Engineer: The target is a cupin type-2 domain-containing protein from the unclassified Microgenomates group: MKLIHSKTIPFQTVNHVGSTVQKKVLIDKGIIPSLEKFSLATFKPGESAPSHVHTSMYEVYFVDQGLITFTVSSKKIELQKGDCLIIEPNEEHAAINTTQSPTHLIYLGIANG

The starting antibody Fv, numbered sequentially along each chain, is: VH: QVQLVQSGAEVKKPGSSVKVSCKASGGSISNFVMSWVRQAPGQGLEWMGWIFPLFDLTNYAQKFQGRVIITADESSNTAYMELNSLKSEDTAVYYCAKSPVIYYGDGKDDDDYQDHIWGQGTMVTVSS VL: DIVLTQTPLSLPVSLGDQASISCRSSQSLVNIDGINLLHWYLQKPGQSPKLLIYKASNRASGVPDRFSGSGSGTDFTLKISRVEAEDLGVYFCSQTLQVFILTFGAGTKLELK

Modelled complex:
């Protein structure tokens, strides 16, 4: 059994140019087979994560609170609380919070075999 | 660093339209929010709208809703602002501007605020 | 909608004078991190506006220390301790609390008597 106290984990800025999105990594690579990352992310009003792509990983985004706009392979997708988005390998994607309230996401990165 | 160069001055008749261009260099127009702001002679600055091409998003100030169209052409790295049904009160200098990134800031990052770049302005004169 | 009210609209000075410009907001400009999202611009004749002060009190790069900003919430002040000829022009306050929406005060023209 491993217990991870979210309160003890500091937020850190996502490592992308022009992004101030805060994330908190609760489970990192090497702890659970195939799980690359399990984290919390907060998009403040106006914050964006720039376009990027993963060739060997699935990503799962769950909206815990707020609204978020994604582009996935040039398709615009709007998500709200309770929505779950699966981004498959090789799908280029970006996200932005255009609202006046924070958006909270739960993120999973899962290795493709 | 991003630089913004706008099209030249225009003289228009009432009821016509104008389309001002704003060409970016030093960065892709898709990757930042660009705002359009105008300034009538001797008057203040008036926000007209913004575009974020990466997300295919636009927003217009209520005053200009229905008269303004803001677009971007990624192949030429150029944004456009079209204002229709021109009136004499639309006589102004029109600016494009790269908005600063920070709507929330938790630290001092001077680079974010120094990256607030304006075009040189385009004078549009509407006269009978 | 946030309304920014500047006073005075015209400020005649002699070189070497102190100058003080007020900006009042119709609503608080404090974000959820406690930061005042109020900025000051100087527009010199024939030029586009240039950032002078950001986040109420921080001088932009290259701005002389004779410029200072103060205030919080709804009331903000820009001060020039000793006016020089290069300081003449129109000063605008602006807010960025509303996502991507730019709101400006009417401007204060700093001019010679």
């Amino acid at each position: 059994m491993k217990l991870i106290h979210s309160k003890t984990i500091p937020f850190q800025t996502v490592n992308h140019v022009g992004s101030t999105v805060q994330k908190k990594v609760l489970i990192d690579k090497g702890i659970i087979p195939s799980l690359e990352k399990f984290s919390l992310a907060t998009f403040k009003p106006g914050e964006s994560a720039p376009s990027h792509v993963h060739t060997s990983m699935y990503e799962v985004y769950f909206v815990d609170q707020g609204l978020i706009t994604f582009t996935v392979s040039s398709k615009k997708i709007e998500l709200q609380k309770g929505d779950c988005l699966i981004i498959e390998p090789n799908e280029e994607h970006a996200a932005i919070n255009t609202t006046q309230s924070p958006t909270h996401l739960i993120y999973l990165g899962i290795a493709n075999g | 660093q991003v630089q913004l160069v706008q099209s030249g001055a225009e003289v228009k008749k009432p009821g016509s339209s104008v389309k001002v261009s704003c060409k970016a260099s030093g960065g892709s127009i898709s990757n930042f929010v660009m705002s359009w702001v105008r300034q009538a002679p001797g008057q203040g600055l008036e926000w007209m709208g913004w575009i974020f091409p990466l997300f295919d998003l636009t927003n217009y100030a209520q005053k200009f809703q229905g008269r303004v169209i803001i677009t971007a052409d990624e192949s030429s790295n150029t944004a456009y602002m079209e204002l229709n049904s021109l009136k004499s009160e639309d006589t102004a200098v029109y600016y494009c501007a790269k908005s600063p990134v920070i709507y929330y800031g938790d630290g001092k990052d001077d680079d974010d605020y120094q990256d607030h770049i304006w075009g040189q302005g385009t004078m549009v004169t509407v006269s009978s | 909608d946030i309304v920014l009210t500047q006073t005075p609209l015209s400020l005649p000075v002699s070189l070497g004078d102190q100058a003080s410009i007020s900006c009042r907001s119709s609503q608080s400009l404090v974000n959820i991190d406690g930061i005042n999202l109020l900025h000051w611009y100087l527009q010199k004749p024939g030029q586009s506006p240039k950032l002078l002060i950001y986040k109420a009190s921080n001088r932009a790069s290259g701005v002389p220390d004779r410029f200072s900003g103060s205030g919080s919430g709804t009331d903000f002040t820009l001060k020039i301790s000793r006016v020089e000829a290069e300081d003449l022009g129109v000063y605008f306050c602006s807010q960025t609390l509303q996502v991507f929406i730019l709101t400006f005060g009417a401007g204060t023209k700093l001019e010679l008597k």

Analyst: All structures and binding outcomes here are computed predictions, not assay results.

Engineer: What's the likely effect of heavy L54Y/L57M? Both leucines are in CDR-H2, where L54 grazes the target's S51, T71 and A94, and L57 its K76, I96 and T98.

Analyst: Likely a large loss in binding, with no reliable pose. Tyrosine may be too bulky against these strands, but either mutation could be responsible.

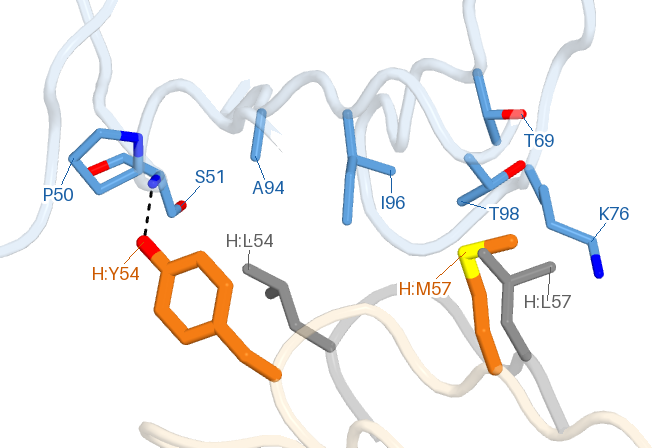
Heavy L54Y/L57M near target S51, K76, A94 and I96, with old side chains gray, new ones orange and target residues blue. Dashes in these pictures mark polar contacts in a single prediction; a bond that most other predictions lack is treated as absent in the text.

Engineer: Does heavy L54Q with light D33G make the binder stick better? L54 has those same faint contacts, and D33, in CDR-L1, forms a salt bridge with target K44.

Analyst: No, predicted binding is far worse, and the placement becomes uncertain. Glycine cannot form that bridge, and glutamine makes a nonpolar spot polar. Both are plausible costs.

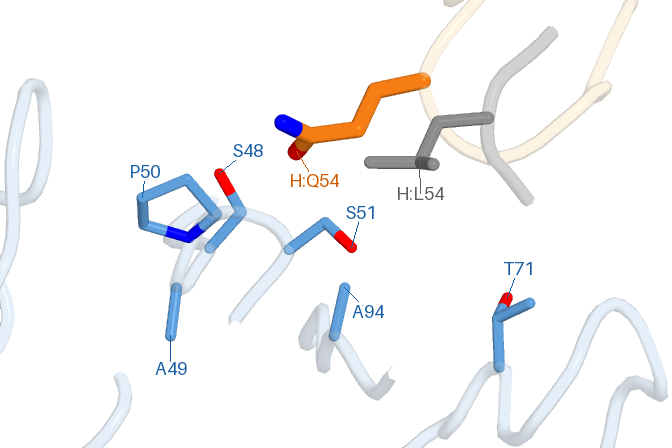
Heavy L54Q near target S51, T71 and A94.

Engineer: Should I prioritize heavy F32L with light I32S/Q98R? Heavy F32, in CDR-H1, has no stable contact. Light I32 rests against target P102, and light Q98 brushes target Q100.

Analyst: No, predicted binding falls sharply, leaving no trustworthy pose. Serine gives up hydrophobic surface, and heavy F32 may support its loop, but these effects can't be separated from the arginine's.

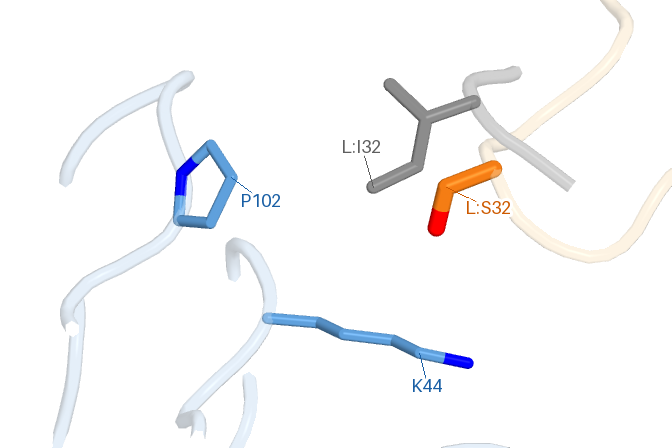
Light I32S near target K44 and P102.

Engineer: Does heavy L54Y with light D33K/F100V leave binding unchanged? L54 grazes the target, D33 pairs with its K44, and F100, in CDR-L3, lies against its I96.

Analyst: No, predicted binding drops steeply, without a dependable pose. Lysine would probably repel K44, and valine may fall short of I96. L54Y has now appeared in two poor designs, though never alone.

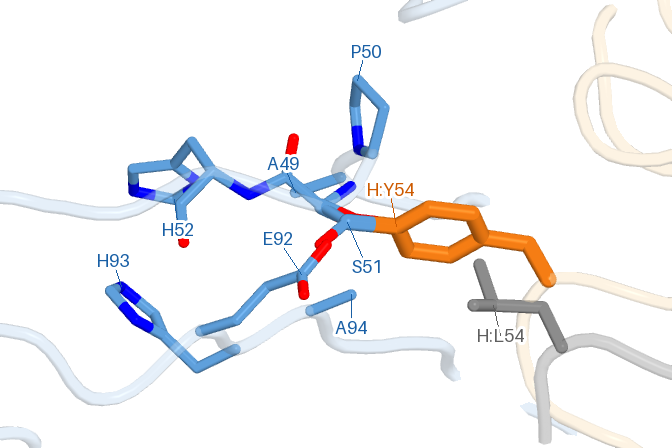
Heavy L54Y near target P50, S51 and A94.

Engineer: What should I expect from heavy F52H/Y103F? F52, in CDR-H2, contacts target I96, and Y103, in CDR-H3, contacts target G46.

Analyst: Likely no real change in binding, so the starting design remains the baseline. Histidine still meets I96, suggesting another flat ring can serve there. F103 has no lasting contact, while heavy L54 settles against target T71, perhaps compensating.

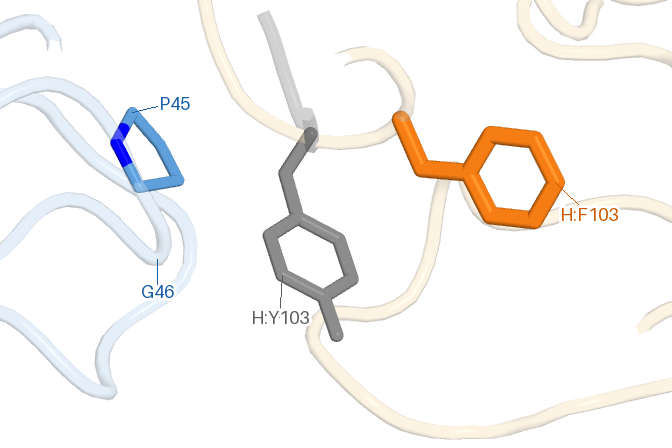
Heavy Y103F near target P45 and G46.

Engineer: Does heavy F55Y/D56Q with light D33Q improve binding? F55 sits on target T71, A94, A95 and I96. D56 has a backbone hydrogen bond with target K76, and D33 bridges to K44.

Analyst: No, binding is predicted to be much weaker, with no convincing pose. The added hydroxyl may not suit that largely nonpolar patch, and two negative charges near target lysines disappear. All three designs replacing light D33 fare badly, although each has other mutations.

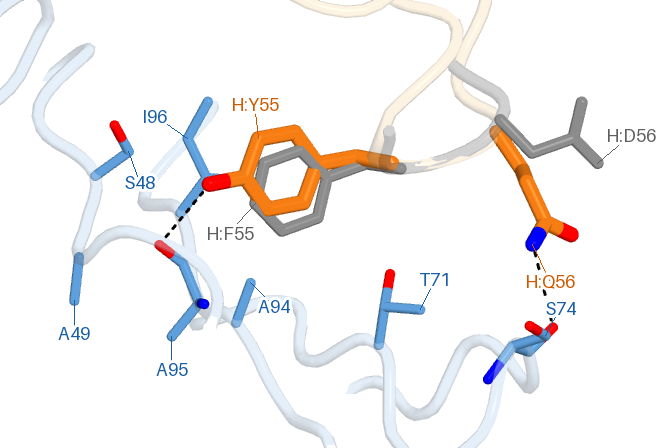
Heavy F55Y/D56Q near target T71, A94, A95 and I96.

Engineer: Is heavy S30R/I102K/Y104H worth prioritizing? S30 in CDR-H1 and I102 in CDR-H3 make no consistent contact, and Y104 only skims target K44.

Analyst: Yes, predicted binding rises, and this becomes the baseline. The pose shifts. K102 lies against target E47, and both K102 and H104 form backbone-to-backbone hydrogen bonds with target S48. H104 also hydrogen-bonds to the target's Q22, E47 and T42 backbone, and contacts F43. Heavy Y103 moves from G46 to S48 and P50, while R30 just reaches target S74.

CDR-H3 now seems to grip a strand edge, with lysine suiting the acidic E47, though no mutation is isolated.

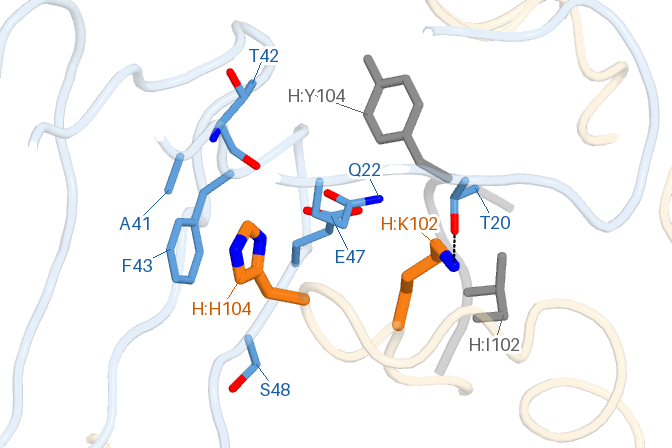
Heavy Y104H/I102K near target Q22, F43, E47 and S48, with the old binder laid onto the new pose.

Engineer: Is binding unchanged by heavy L57H/K102H with light F100Y? L57 grazes target T69, K76, I96 and T98. K102 holds E47 and S48, and F100 contacts I96.

Analyst: No, predicted binding goes down a long way, and no pose is credible. Histidine at 102 is shorter and mostly uncharged, so it may suit E47 less. The other mutations add polarity near I96, which could also hurt.

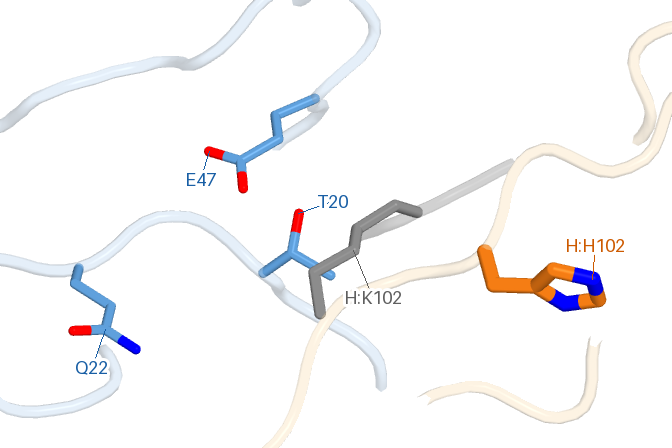
Heavy K102H near target T20, Q22 and E47.

Engineer: What's the likely effect of heavy G105Y with light F100L? G105 brushes target Q22, and F100 rests on target I96.

Analyst: Likely a loss in binding. Y105 only skims target T13, V14, S19 and T20. L100 leaves I96 and merely grazes T98, and heavy H104 loses its hydrogen bond to E47. The design seems to trade firm contacts for glancing ones.

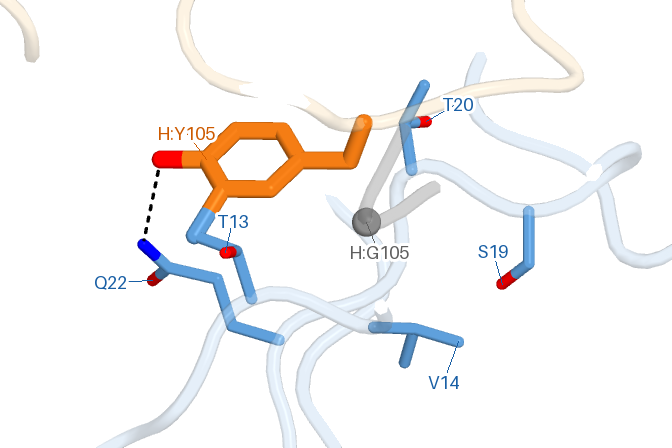
Heavy G105Y near target T13, V14, S19 and T20, with the old binder laid onto the new pose.

Engineer: Does light G34P/V99Y tighten binding? G34, in CDR-L1, has no stable contact. V99, in CDR-L3, nestles against target P45, G46, T98 and Q100, with a backbone hydrogen bond to Q100.

Analyst: No, predicted binding worsens. Y99 keeps P45 and G46 but loses T98 and Q100, including the hydrogen bond. Compact valine probably fits better between these target loops. P34 remains out of contact but could alter its own loop.

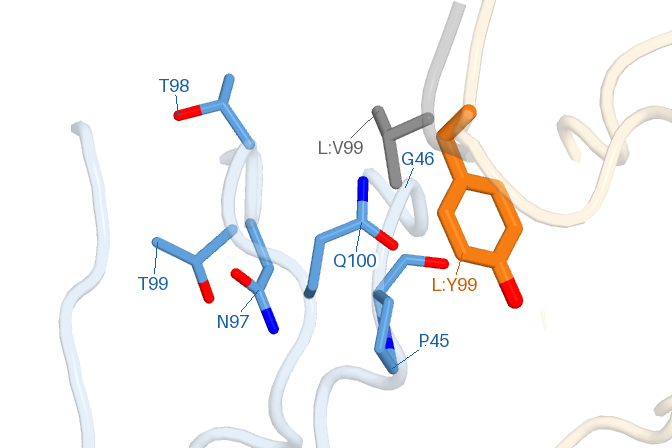
Light V99Y near target P45, G46, T98 and Q100.

Engineer: Should I prioritize heavy V101I with light N31D? V101, in CDR-H3, faintly touches target G46 and S48, while N31, in CDR-L1, has no persistent contact.

Analyst: Yes, predicted binding rises, making this the new baseline. I101 has the same faint contacts and D31 gains none, so the contacts don't explain it. Extra negative charge on the loop facing target K44 might help.

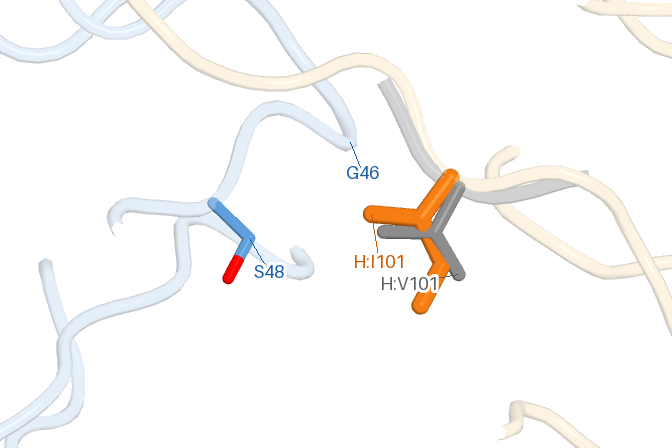
Heavy V101I near target G46 and S48.

Engineer: Does heavy D106A/G107P leave binding where it is? Both are in CDR-H3 and brush target Q22, and D106 also brushes T20.

Analyst: No, predicted binding goes up, and both mutations join the baseline. Neither new residue keeps a stable contact, so any benefit is probably indirect. Proline may stiffen the loop, and alanine removes a charge that had no salt bridge to the target.

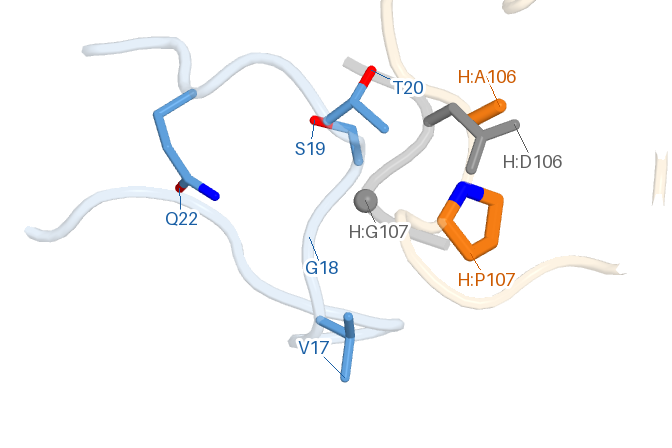
Heavy D106A/G107P near target T20 and Q22.

Engineer: What would heavy L57E/G105Q do? L57 still grazes target T69, K76, I96 and T98, and G105 now skims target V21.

Analyst: Likely a large loss in binding, despite added contacts. E57 forms a salt bridge with K76, Q105 meets target V21 and K23, and heavy F55 reaches T69. However, E57 is also close to the target's acidic E78, and heavy K102 ends up near target K44. These like charges may outweigh the gains, as might losing glycine's flexibility.

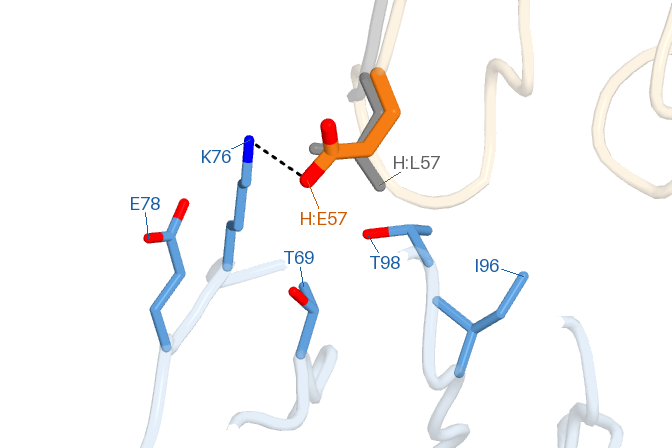
Heavy L57E near target K76, E78 and I96.

Engineer: Does heavy H104K/A106K make it stick better? H104 now lies against target V21 and F43 and keeps its backbone bond with S48. A106 has no lasting contact.

Analyst: No, predicted binding stays roughly level, so the baseline stands. K104 preserves those contacts, adding E47 and a hydrogen bond to the target's T42 backbone. K106 grazes target T20 and V21, and heavy F55 and L57 settle on T69. The extra contacts bring no clear gain, perhaps because the preserved ones matter more.

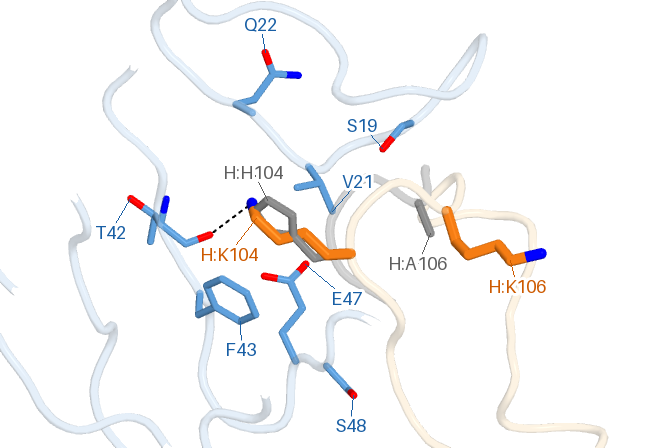
Heavy H104K/A106K near target V21, F43, E47 and S48.

Engineer: Which design is best overall?

Analyst: The one carrying heavy S30R/V101I/I102K/Y104H/D106A/G107P and light N31D. Its predicted binding is far better than the starting design's, with moderate confidence in the interface. Its sequence is: VH: QVQLVQSGAEVKKPGSSVKVSCKASGGSIRNFVMSWVRQAPGQGLEWMGWIFPLFDLTNYAQKFQGRVIITADESSNTAYMELNSLKSEDTAVYYCAKSPIKYHGAPKDDDDYQDHIWGQGTMVTVSS VL: DIVLTQTPLSLPVSLGDQASISCRSSQSLVDIDGINLLHWYLQKPGQSPKLLIYKASNRASGVPDRFSGSGSGTDFTLKISRVEAEDLGVYFCSQTLQVFILTFGAGTKLELK

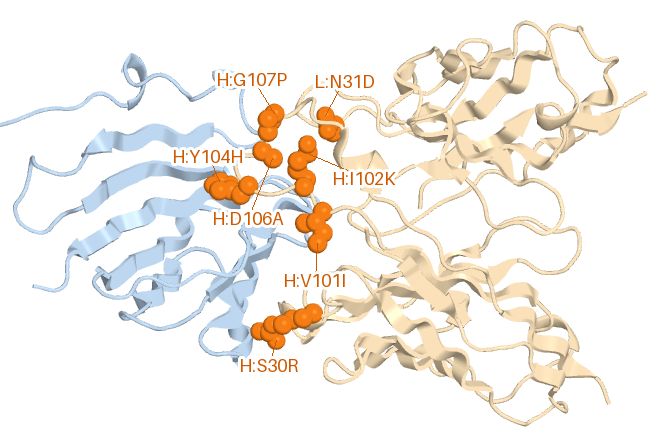
The final complex, with the target pale blue, the binder pale orange and side chains that differ from the start as orange spheres.

Engineer: So what does this target want from a binder?

Analyst: The predictions favor nonpolar cover over the target's T71 and A94 to I96, supplied by heavy L54 and F55, with rings at heavy 52 and light 100 against I96. Heavy D56 adds a backbone hydrogen bond with target K76.

They also favor CDR-H3 pairing with the target's S48 backbone, with heavy K102 beside E47, Y103 over P50, and histidine or lysine at 104 against V21 and F43. Alanine and proline suit heavy 106 and 107. On the light chain, they favor acidic D33 and nonpolar I32 at target K44, and compact V99 between P45 and Q100.

They disfavor designs that remove light D33, enlarge light V99, shrink light F100, replace heavy L54, L57 or G105, or bring like charges together. Those mutations all came in combinations, so each individual warning is tentative.